Scientist: One aspartate, on a loop of this SnoaL-like domain-containing protein from Pseudonocardiaceae, sits ringed by side chains from our nanobody.

The target's sequence is MQTTVHRLYAALAAGDVPAAAAVLRPDAVLHVPGTHPLAGEHAGIPAILEFLSATRARSDAGERIDVLDVLDGRDHVAVYCRVRAERGPATLDNPTVHLLRLEDDRVAEIWFHNREQAPVDAFWSGR

The starting nanobody is EVQLVESGGGVVQPGGSLRLSCVASRISIRYRYLAWYRQTPGNQRDWLATISRRGNASYADSVKGRFTVSRDNAKNTVYLQMNSLRPEDTALYYCRDVRDRYWGQGTLVTVSS

Modelled complex:
Amino acid sequence: MQTTVHRLYAALAAGDVPAAAAVLRPDAVLHVPGTHPLAGEHAGIPAILEFLSATRARSDAGERIDVLDVLDGRDHVAVYCRVRAERGPATLDNPTVHLLRLEDDRVAEIWFHNREQAPVDAFWSGR
Amino acid sequence: EVQLVESGGGVVQPGGSLRLSCVASRISIRYRYLAWYRQTPGNQRDWLATISRRGNASYADSVKGRFTVSRDNAKNTVYLQMNSLRPEDTALYYCRDVRDRYWGQGTLVTVSS
């Protein structure tokens, strides 16, 4: 379980989209909280990849994820991390937990559990 | 427990159309994510499409533009509309709740002249 998760976050750090897709189930679902334009449910690998593309379109260089700890459970992994992004002088520094459900050694669902949602909403809304 | 039953398979000519149904019992599909898969003999099941709770869908490249998934929560049913069918679409078709590990019997689609 941790190997799959480490592969995902390594792929994301490298911007390696095929490697990230390879560790997701094709019917995986990403749940993004909030009221900003990127919030909602993104069902299936193509929708998840469109979410990643949208973060790049609305920021200088997309999101950078600093993994602080990986907490392994039976069917879930909690990734304690900080997610950073910039748009000119606007900055995001988001302490968060990504909760991942694994199935057959692939990521099946992802939830973002942000410590504070208001700054996340403001950043992605362009404020 | 969730029970999903696929139906609507049959024999169709190349270029034809067919609509498959996936009827759920014992649970409401309103809050569920449903996916369609297919399987040919000797191969793993291939993912085709996933539909969100709100009805937004994503598709595998091999079927994009030809297949459309939809849901009717009042009938507790998910549909797969298949257009411009080809011989390589011949397979056993399954629907699945993305959180459940169960597979039904599927419904057979045969595309041949």
């Amino acid at each position: 379980m941790q190997t799959t998760v480490h592969r995902l976050y390594a792929a994301l750090a490298a911007g390696d989209v095929p490697a990230a897709a390879a560790v997701l189930r094709p019917d995986a679902v990403l749940h993004v909280p909030g009221t900003h334009p990127l919030a909602g449910e993104h069902a299936g690998i193509p929708a998840i990849l469109e979410f990643l593309s949208a973060t790049r379109a609305r920021s200088d260089a997309g999101e950078r994820i600093d993994v602080l700890d990986v907490l392994d459970g039976r069917d879930h992994v909690a990734v304690y991390c900080r997610v950073r992004a910039e748009r000119g002088p606007a900055t995001l520094d988001n302490p968060t937990v990504h909760l991942l459900r694994l199935e057959d050694d692939r990521v099946a669902e992802i939830w973002f559990h942000n410590r504070e949602q208001a700054p996340v909403d403001a950043f992605w809304s362009g404020r | 427990e969730v029970q999903l039953v696929e139906s609507g398979g049959g024999v169709v000519q190349p270029g034809g159309s067919l609509r498959l149904s996936c009827v759920a019992s014992r649970i409401s599909i309103r809050y569920r994510y449903l996916a369609w898969y297919r399987q040919t003999p000797g191969n793993q099941r291939d993912w085709l499409a996933t539909i969100s709770r709100r009805g937004n869908a994503s598709y595998a490249d091999s079927v994009k533009g030809r297949f459309t998934v939809s849901r009717d929560n009042a009938k507790n049913t998910v549909y797969l509309q298949m257009n411009s069918l080809r011989p390589e679409d011949t397979a056993l078709y399954y629907c699945r709740d993305v959180r459940d590990r169960y597979w039904g019997q599927g419904t057979l689609v045969t595309v041949s002249s």

Numbering straight along each chain, with no antibody scheme, what holds them together?

Colleague: The structures and binding effects here are all model predictions, so experiments might show something different. That aspartate is the target's Asp27. The binder's Tyr37 hydrogen-bonds to it, Arg96 forms a salt bridge, and Ala35, Trp47, Thr50 and Val98 rest against it. Around this patch, binder Arg53, Arg99 and Arg101 pair with the target's Glu41, Glu109 and Asp104, respectively.

Scientist: The first trial is Arg99→Pro, in CDR3. Does it weaken or strengthen the association?

Colleague: It weakens it greatly in the prediction. Arg99 lies against the target's Glu109 and pairs with its charge, whereas the variant has no reliable placement. Proline removes the charge and constrains the backbone, and either could matter.

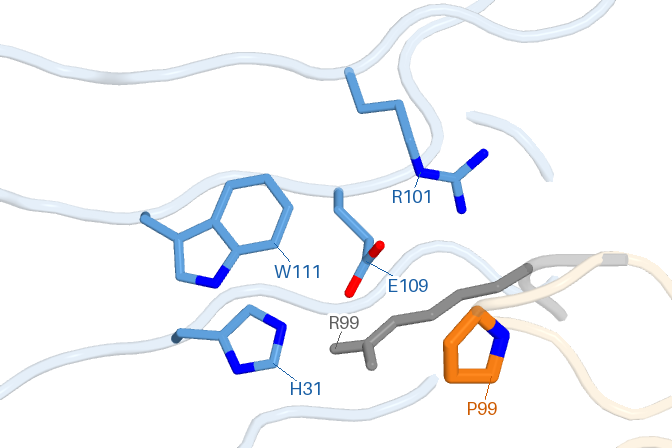
Arg99→Pro, with the old side chain gray, the new one orange, and target His31, Arg101, Glu109 and Trp111 blue. Throughout, dashed lines are the polar contacts of just the one model drawn; the text follows the consensus of the predictions, so the two can differ.

Scientist: Will the target be bound less tightly after Thr50→Arg + Arg101→Trp?

Colleague: Yes, far less tightly, as modelled. Binder Thr50, in CDR2, fits against target Asp27 and Ala43, where arginine may be too long, and tryptophan cannot keep the salt bridge to target Asp104. With no dependable pose, I can't divide the blame.

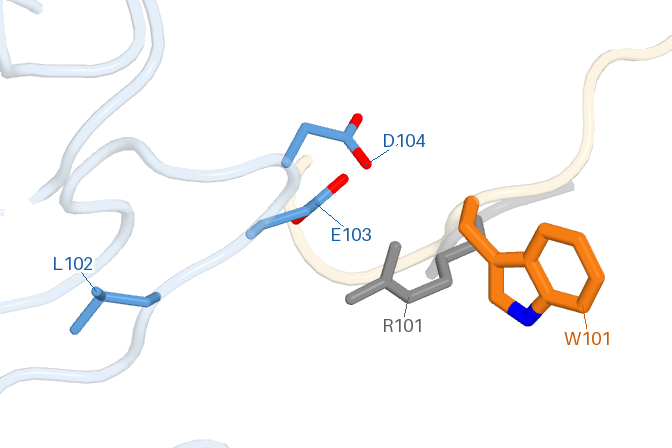
Arg101→Trp, laid onto the earlier design's pose, beside target Leu102, Glu103 and Asp104.

Scientist: Is Arg53→Tyr + Val98→Ala predicted to be the better binder?

Colleague: No, predicted far worse, and its docking is uncertain. Tyrosine gives up the charge that meets target Glu41, while alanine trims a side chain touching target Asp27. Both losses could contribute.

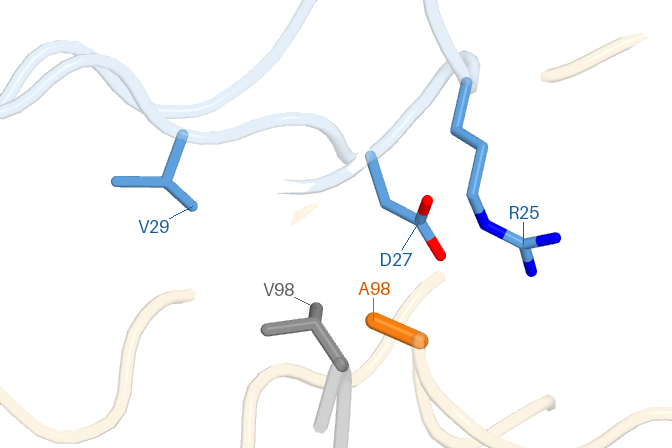
Val98→Ala near target Arg25, Asp27 and Val29.

Scientist: Does Thr50→Asn + Ser58→Phe weaken or strengthen binding?

Colleague: It sharply weakens predicted binding. Binder Ser58, in CDR2, hydrogen-bonds to the backbone of target Ala43 and touches Pro46. Phenylalanine lacks the hydroxyl and needs more room, and asparagine may fit differently against target Asp27, but no clear pose emerges to check either idea.

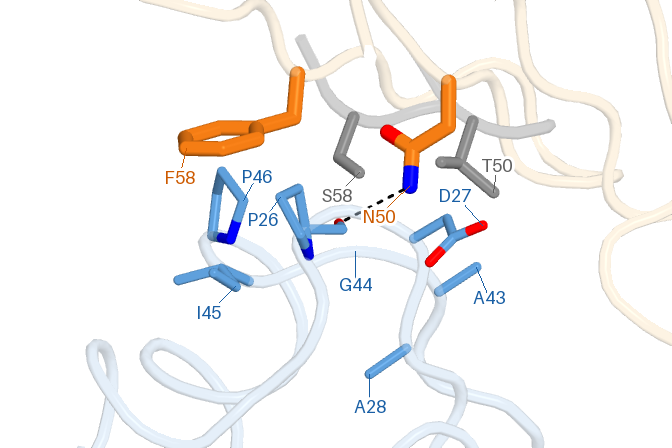
Thr50→Asn + Ser58→Phe near target Asp27, Ala43, Gly44 and Pro46.

Scientist: Will the target be held less tightly after Tyr33→Leu + Arg101→Pro?

Colleague: Yes, a looser hold is expected. Binder Tyr33, in CDR1, covers the target's strand residues Val29, His31 and Glu41, hydrogen-bonding to the last. Leucine keeps only Val29, and proline loses the bridge to target Asp104. This trial doesn't separate those effects.

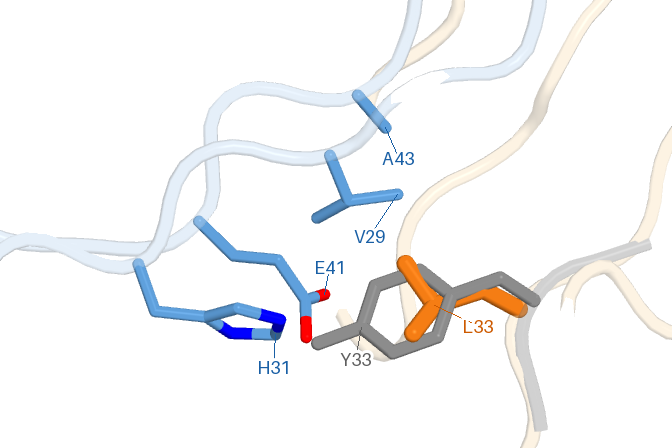
Tyr33→Leu facing target Val29, His31, Glu41 and Ala43.

Scientist: Is Tyr33→Phe + Ser52→Asn predicted to bind better?

Colleague: Yes, predicted better, and it replaces the starting design as the current lead. Phenylalanine keeps the ring's packing without the hydrogen bond to target Glu41. In CDR2, Ser52 only grazes target Ala43, whereas Asn52 hydrogen-bonds to the backbone of Glu41. The longer amide plausibly helps, though neither swap is tested alone.

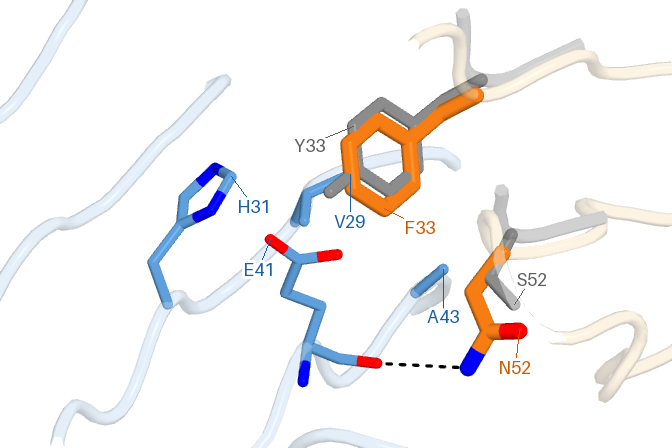
Tyr33→Phe + Ser52→Asn with target Val29, His31, Glu41 and Ala43.

Scientist: On that lead, does Arg99→Thr + Arg101→Phe weaken or strengthen the association?

Colleague: The computed association is much weaker. These binder arginines pair with target Glu109 and Asp104, and the second also touches Glu103. Neutral replacements can't form those salt bridges, which may be why the variant has no convincing pose.

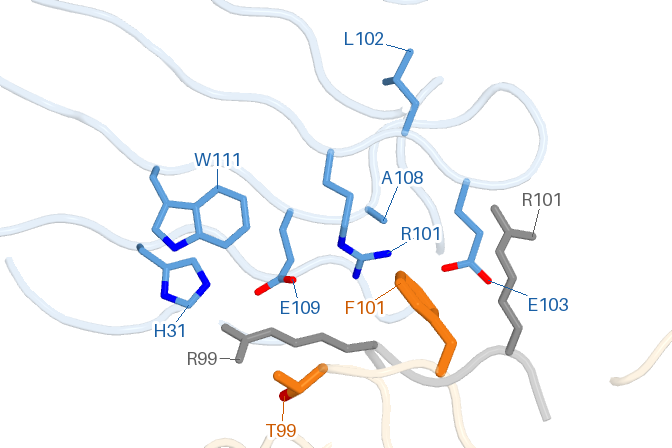
Arg99→Thr + Arg101→Phe, laid onto the earlier design's pose, near target Glu103, Glu109 and Trp111.

Scientist: Will the target be bound less tightly after Arg53→His?

Colleague: Yes, predicted binding drops steeply. Histidine still touches target Glu41, but the salt bridge is gone. Since histidine is shorter and mostly uncharged, I infer that this CDR2 position needs a positive charge with reach.

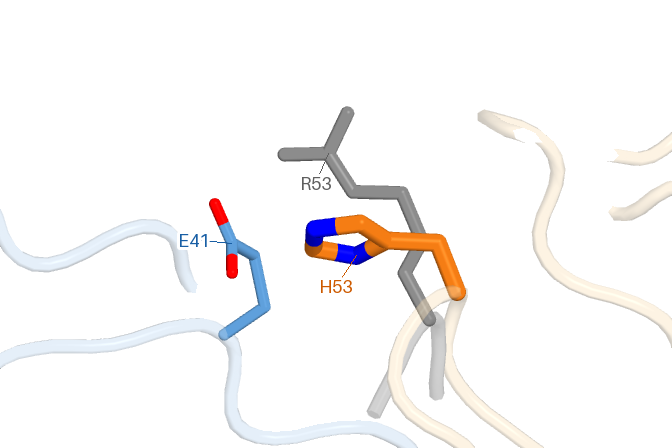
Arg53→His beside target Glu41.

Scientist: Is Ser28→Thr + Val98→Thr predicted to be the better binder?

Colleague: No, predicted worse. Binder position 28 makes no lasting contact either way. Thr98 still meets target Asp27 but loses the backbone hydrogen bond to the target's Arg101, while binder Phe33 picks up target Ala43. A hydroxyl may suit position 98 less than valine's methyl does.

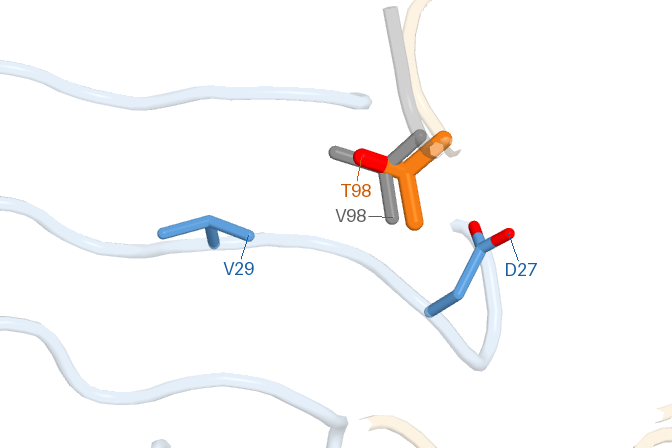
Val98→Thr beside target Asp27 and Val29.

Scientist: Does the binder's Arg101→Gly weaken or strengthen the association?

Colleague: It does neither appreciably in the prediction, so the current lead stays. Glycine loses both the contact with target Glu103 and the bridge to Asp104, suggesting they contribute little. That shifts suspicion toward the partner swaps in the earlier pairs, although glycine can't speak for proline or a large ring.

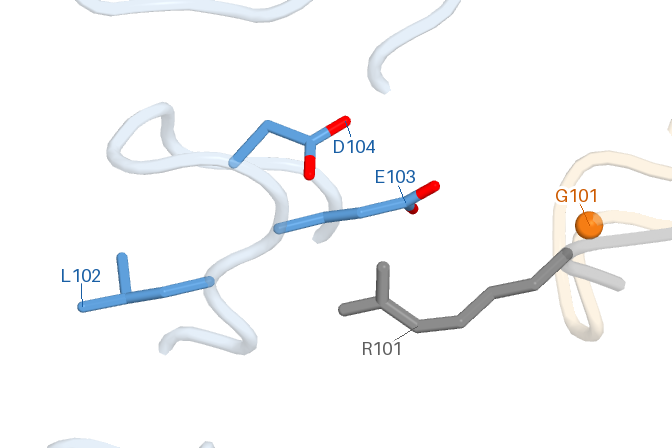
Arg101→Gly near target Leu102, Glu103 and Asp104.

Scientist: Will the grip be looser after Ser58→Lys?

Colleague: Yes, much looser, as computed. Lysine reaches the target's helix at Pro46 and Ala47 and forms a salt bridge with Glu50, and binder Phe33 gains contact with target Ala43. But serine's bond to the Ala43 backbone disappears, as do binder Asn52's bond to target Glu41 and binder Trp47's contact with target Asp27. The new bridge seems to come at the cost of the surrounding fit.

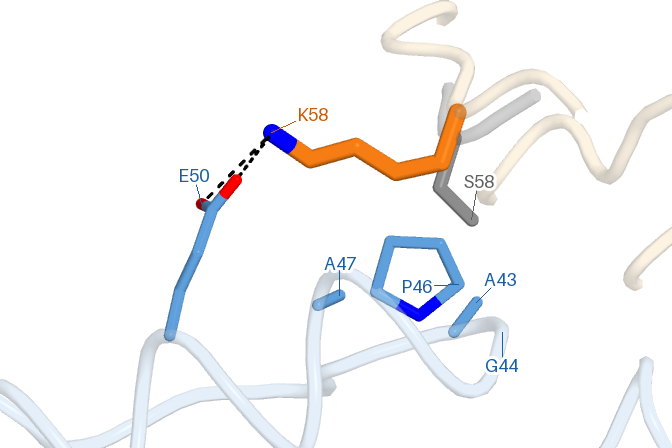
Ser58→Lys with target Ala43, Pro46, Ala47 and Glu50.

Scientist: Is Ser58→Tyr predicted to bind better than the current lead?

Colleague: No, predicted far worse, with no trustworthy placement. Tyrosine has a hydroxyl, but probably too far out to replace serine's bond to target Ala43. Together with lysine and phenylalanine, it suggests this spot has little room.

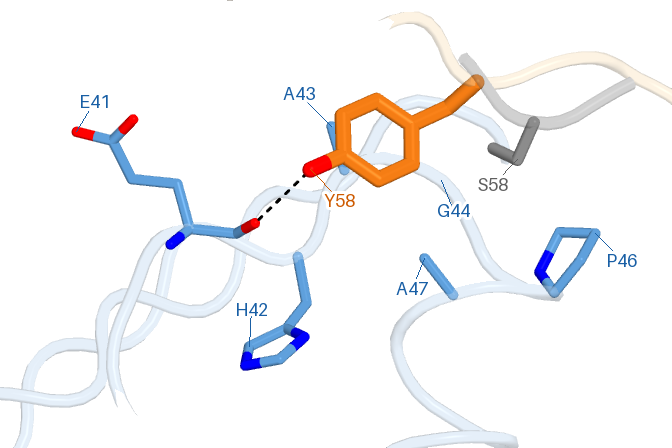
Ser58→Tyr near target Glu41, Ala43, Gly44 and Pro46.

Scientist: Does Ala35→Trp + Arg96→Glu weaken or strengthen binding?

Colleague: Modelled binding weakens severely, and the pose is unresolved. Binder Arg96 bridges target Asp27 and Glu103, despite lying near target Arg25. Glutamate might relieve that repulsion but would face both acids, while tryptophan could crowd Asp27 where alanine fits. Either might be enough.

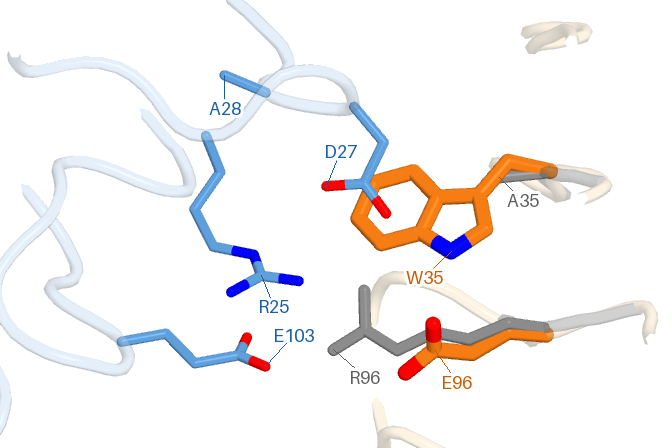
Ala35→Trp + Arg96→Glu, laid onto the earlier design's pose, near target Arg25, Asp27 and Glu103.

Scientist: Will the target be bound less tightly after Tyr31→Phe + Asn56→Lys?

Colleague: No, more tightly by prediction, and both swaps join the current lead. Neither position, in CDR1 and CDR2 respectively, touches the target consistently before or after, so the contacts don't explain the gain.

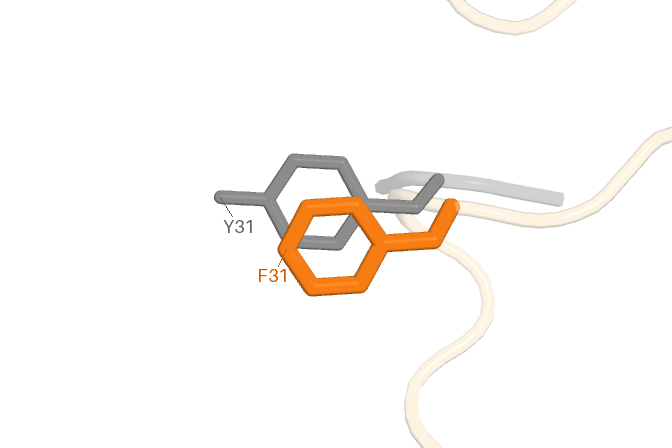
Tyr31→Phe, with no target residue close enough to be drawn.

Scientist: Is Asn52→Asp + Val98→Thr predicted to be the better binder?

Colleague: No, predicted worse. Asp52 only brushes target Glu41 and Ala43 and loses the backbone hydrogen bond, perhaps because it lacks the amide donor and brings a negative charge near an acid. Thr98 keeps valine's contacts this time, but it appears in another unfavorable pair, so I can't clear it.

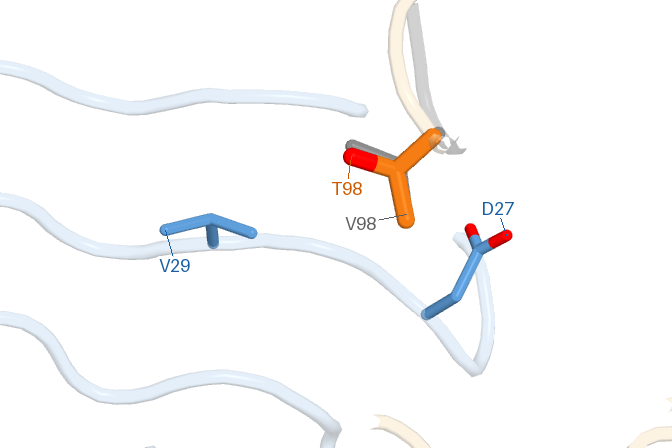
Val98→Thr next to target Asp27 and Val29.

Scientist: Does Phe33→Val weaken or strengthen the association?

Colleague: It strengthens the predicted association and is carried forward. Valine gives up target His31 but keeps Val29 and Glu41. Binder Asn52 and Arg53 now both press against Glu41, and Arg53 adds a backbone hydrogen bond to it. The compact side chain may let CDR2 settle closer. Leucine, in a different background, loses Glu41, so shrinking the residue may not be enough by itself.

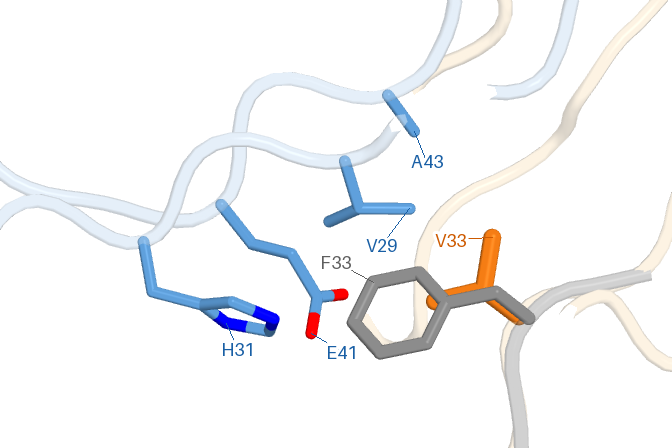
Phe33→Val facing target Val29, His31, Glu41 and Ala43.

Scientist: Will the target be held less tightly after Arg99→His?

Colleague: Yes, less tightly, as modelled. Histidine touches target Glu109 and hydrogen-bonds to it, but the salt bridge is lost. A neutral polar contact seems an incomplete substitute for the charge pair.

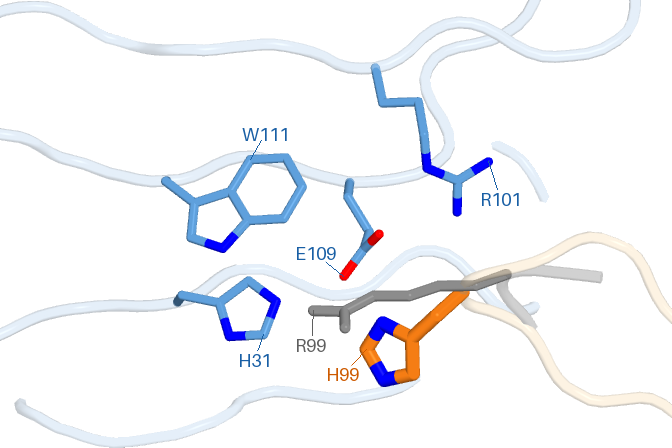
Arg99→His near target His31, Arg101, Glu109 and Trp111.

Scientist: Which design comes out best overall?

Colleague: The one carrying Tyr31→Phe + Tyr33→Val + Ser52→Asn + Asn56→Lys. It is predicted to bind far better than the start, with a confidently modelled interface.

Its sequence is EVQLVESGGGVVQPGGSLRLSCVASRISIRFRVLAWYRQTPGNQRDWLATINRRGKASYADSVKGRFTVSRDNAKNTVYLQMNSLRPEDTALYYCRDVRDRYWGQGTLVTVSS

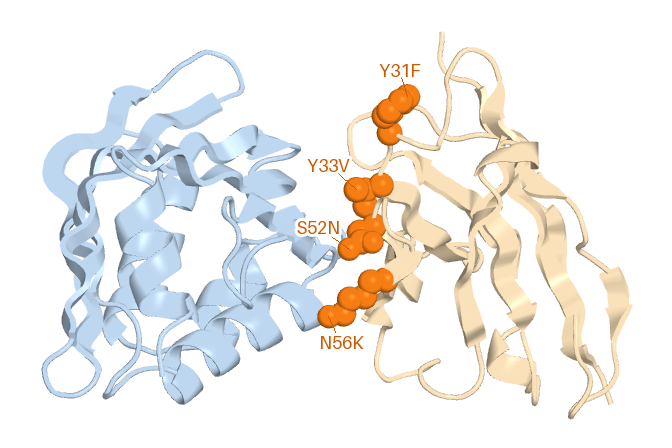
The whole final complex, with the target pale blue, the binder pale orange, and side chains that differ from the start as orange spheres.

Scientist: So what does this target want from a binder?

Colleague: The predictions favor long, positive side chains at binder positions 53 and 99, facing target Glu41 and Glu109. The binder's Arg101 bridge, by contrast, looks dispensable. They also favor keeping binder Ala35, Thr50, Arg96 and Val98 around target Asp27, though that evidence comes from paired swaps, and the framework's Tyr37 and Trp47 are untested.

Along the target strand bearing Glu41 and Ala43, they favor a compact hydrophobic valine at binder position 33, probably a neutral amide at 52, and a small serine at 58, the last two bonding to the target's backbone. They argue against bulk at 58, acids facing the target's acids, and any new salt bridge that costs the existing backbone hydrogen bonds.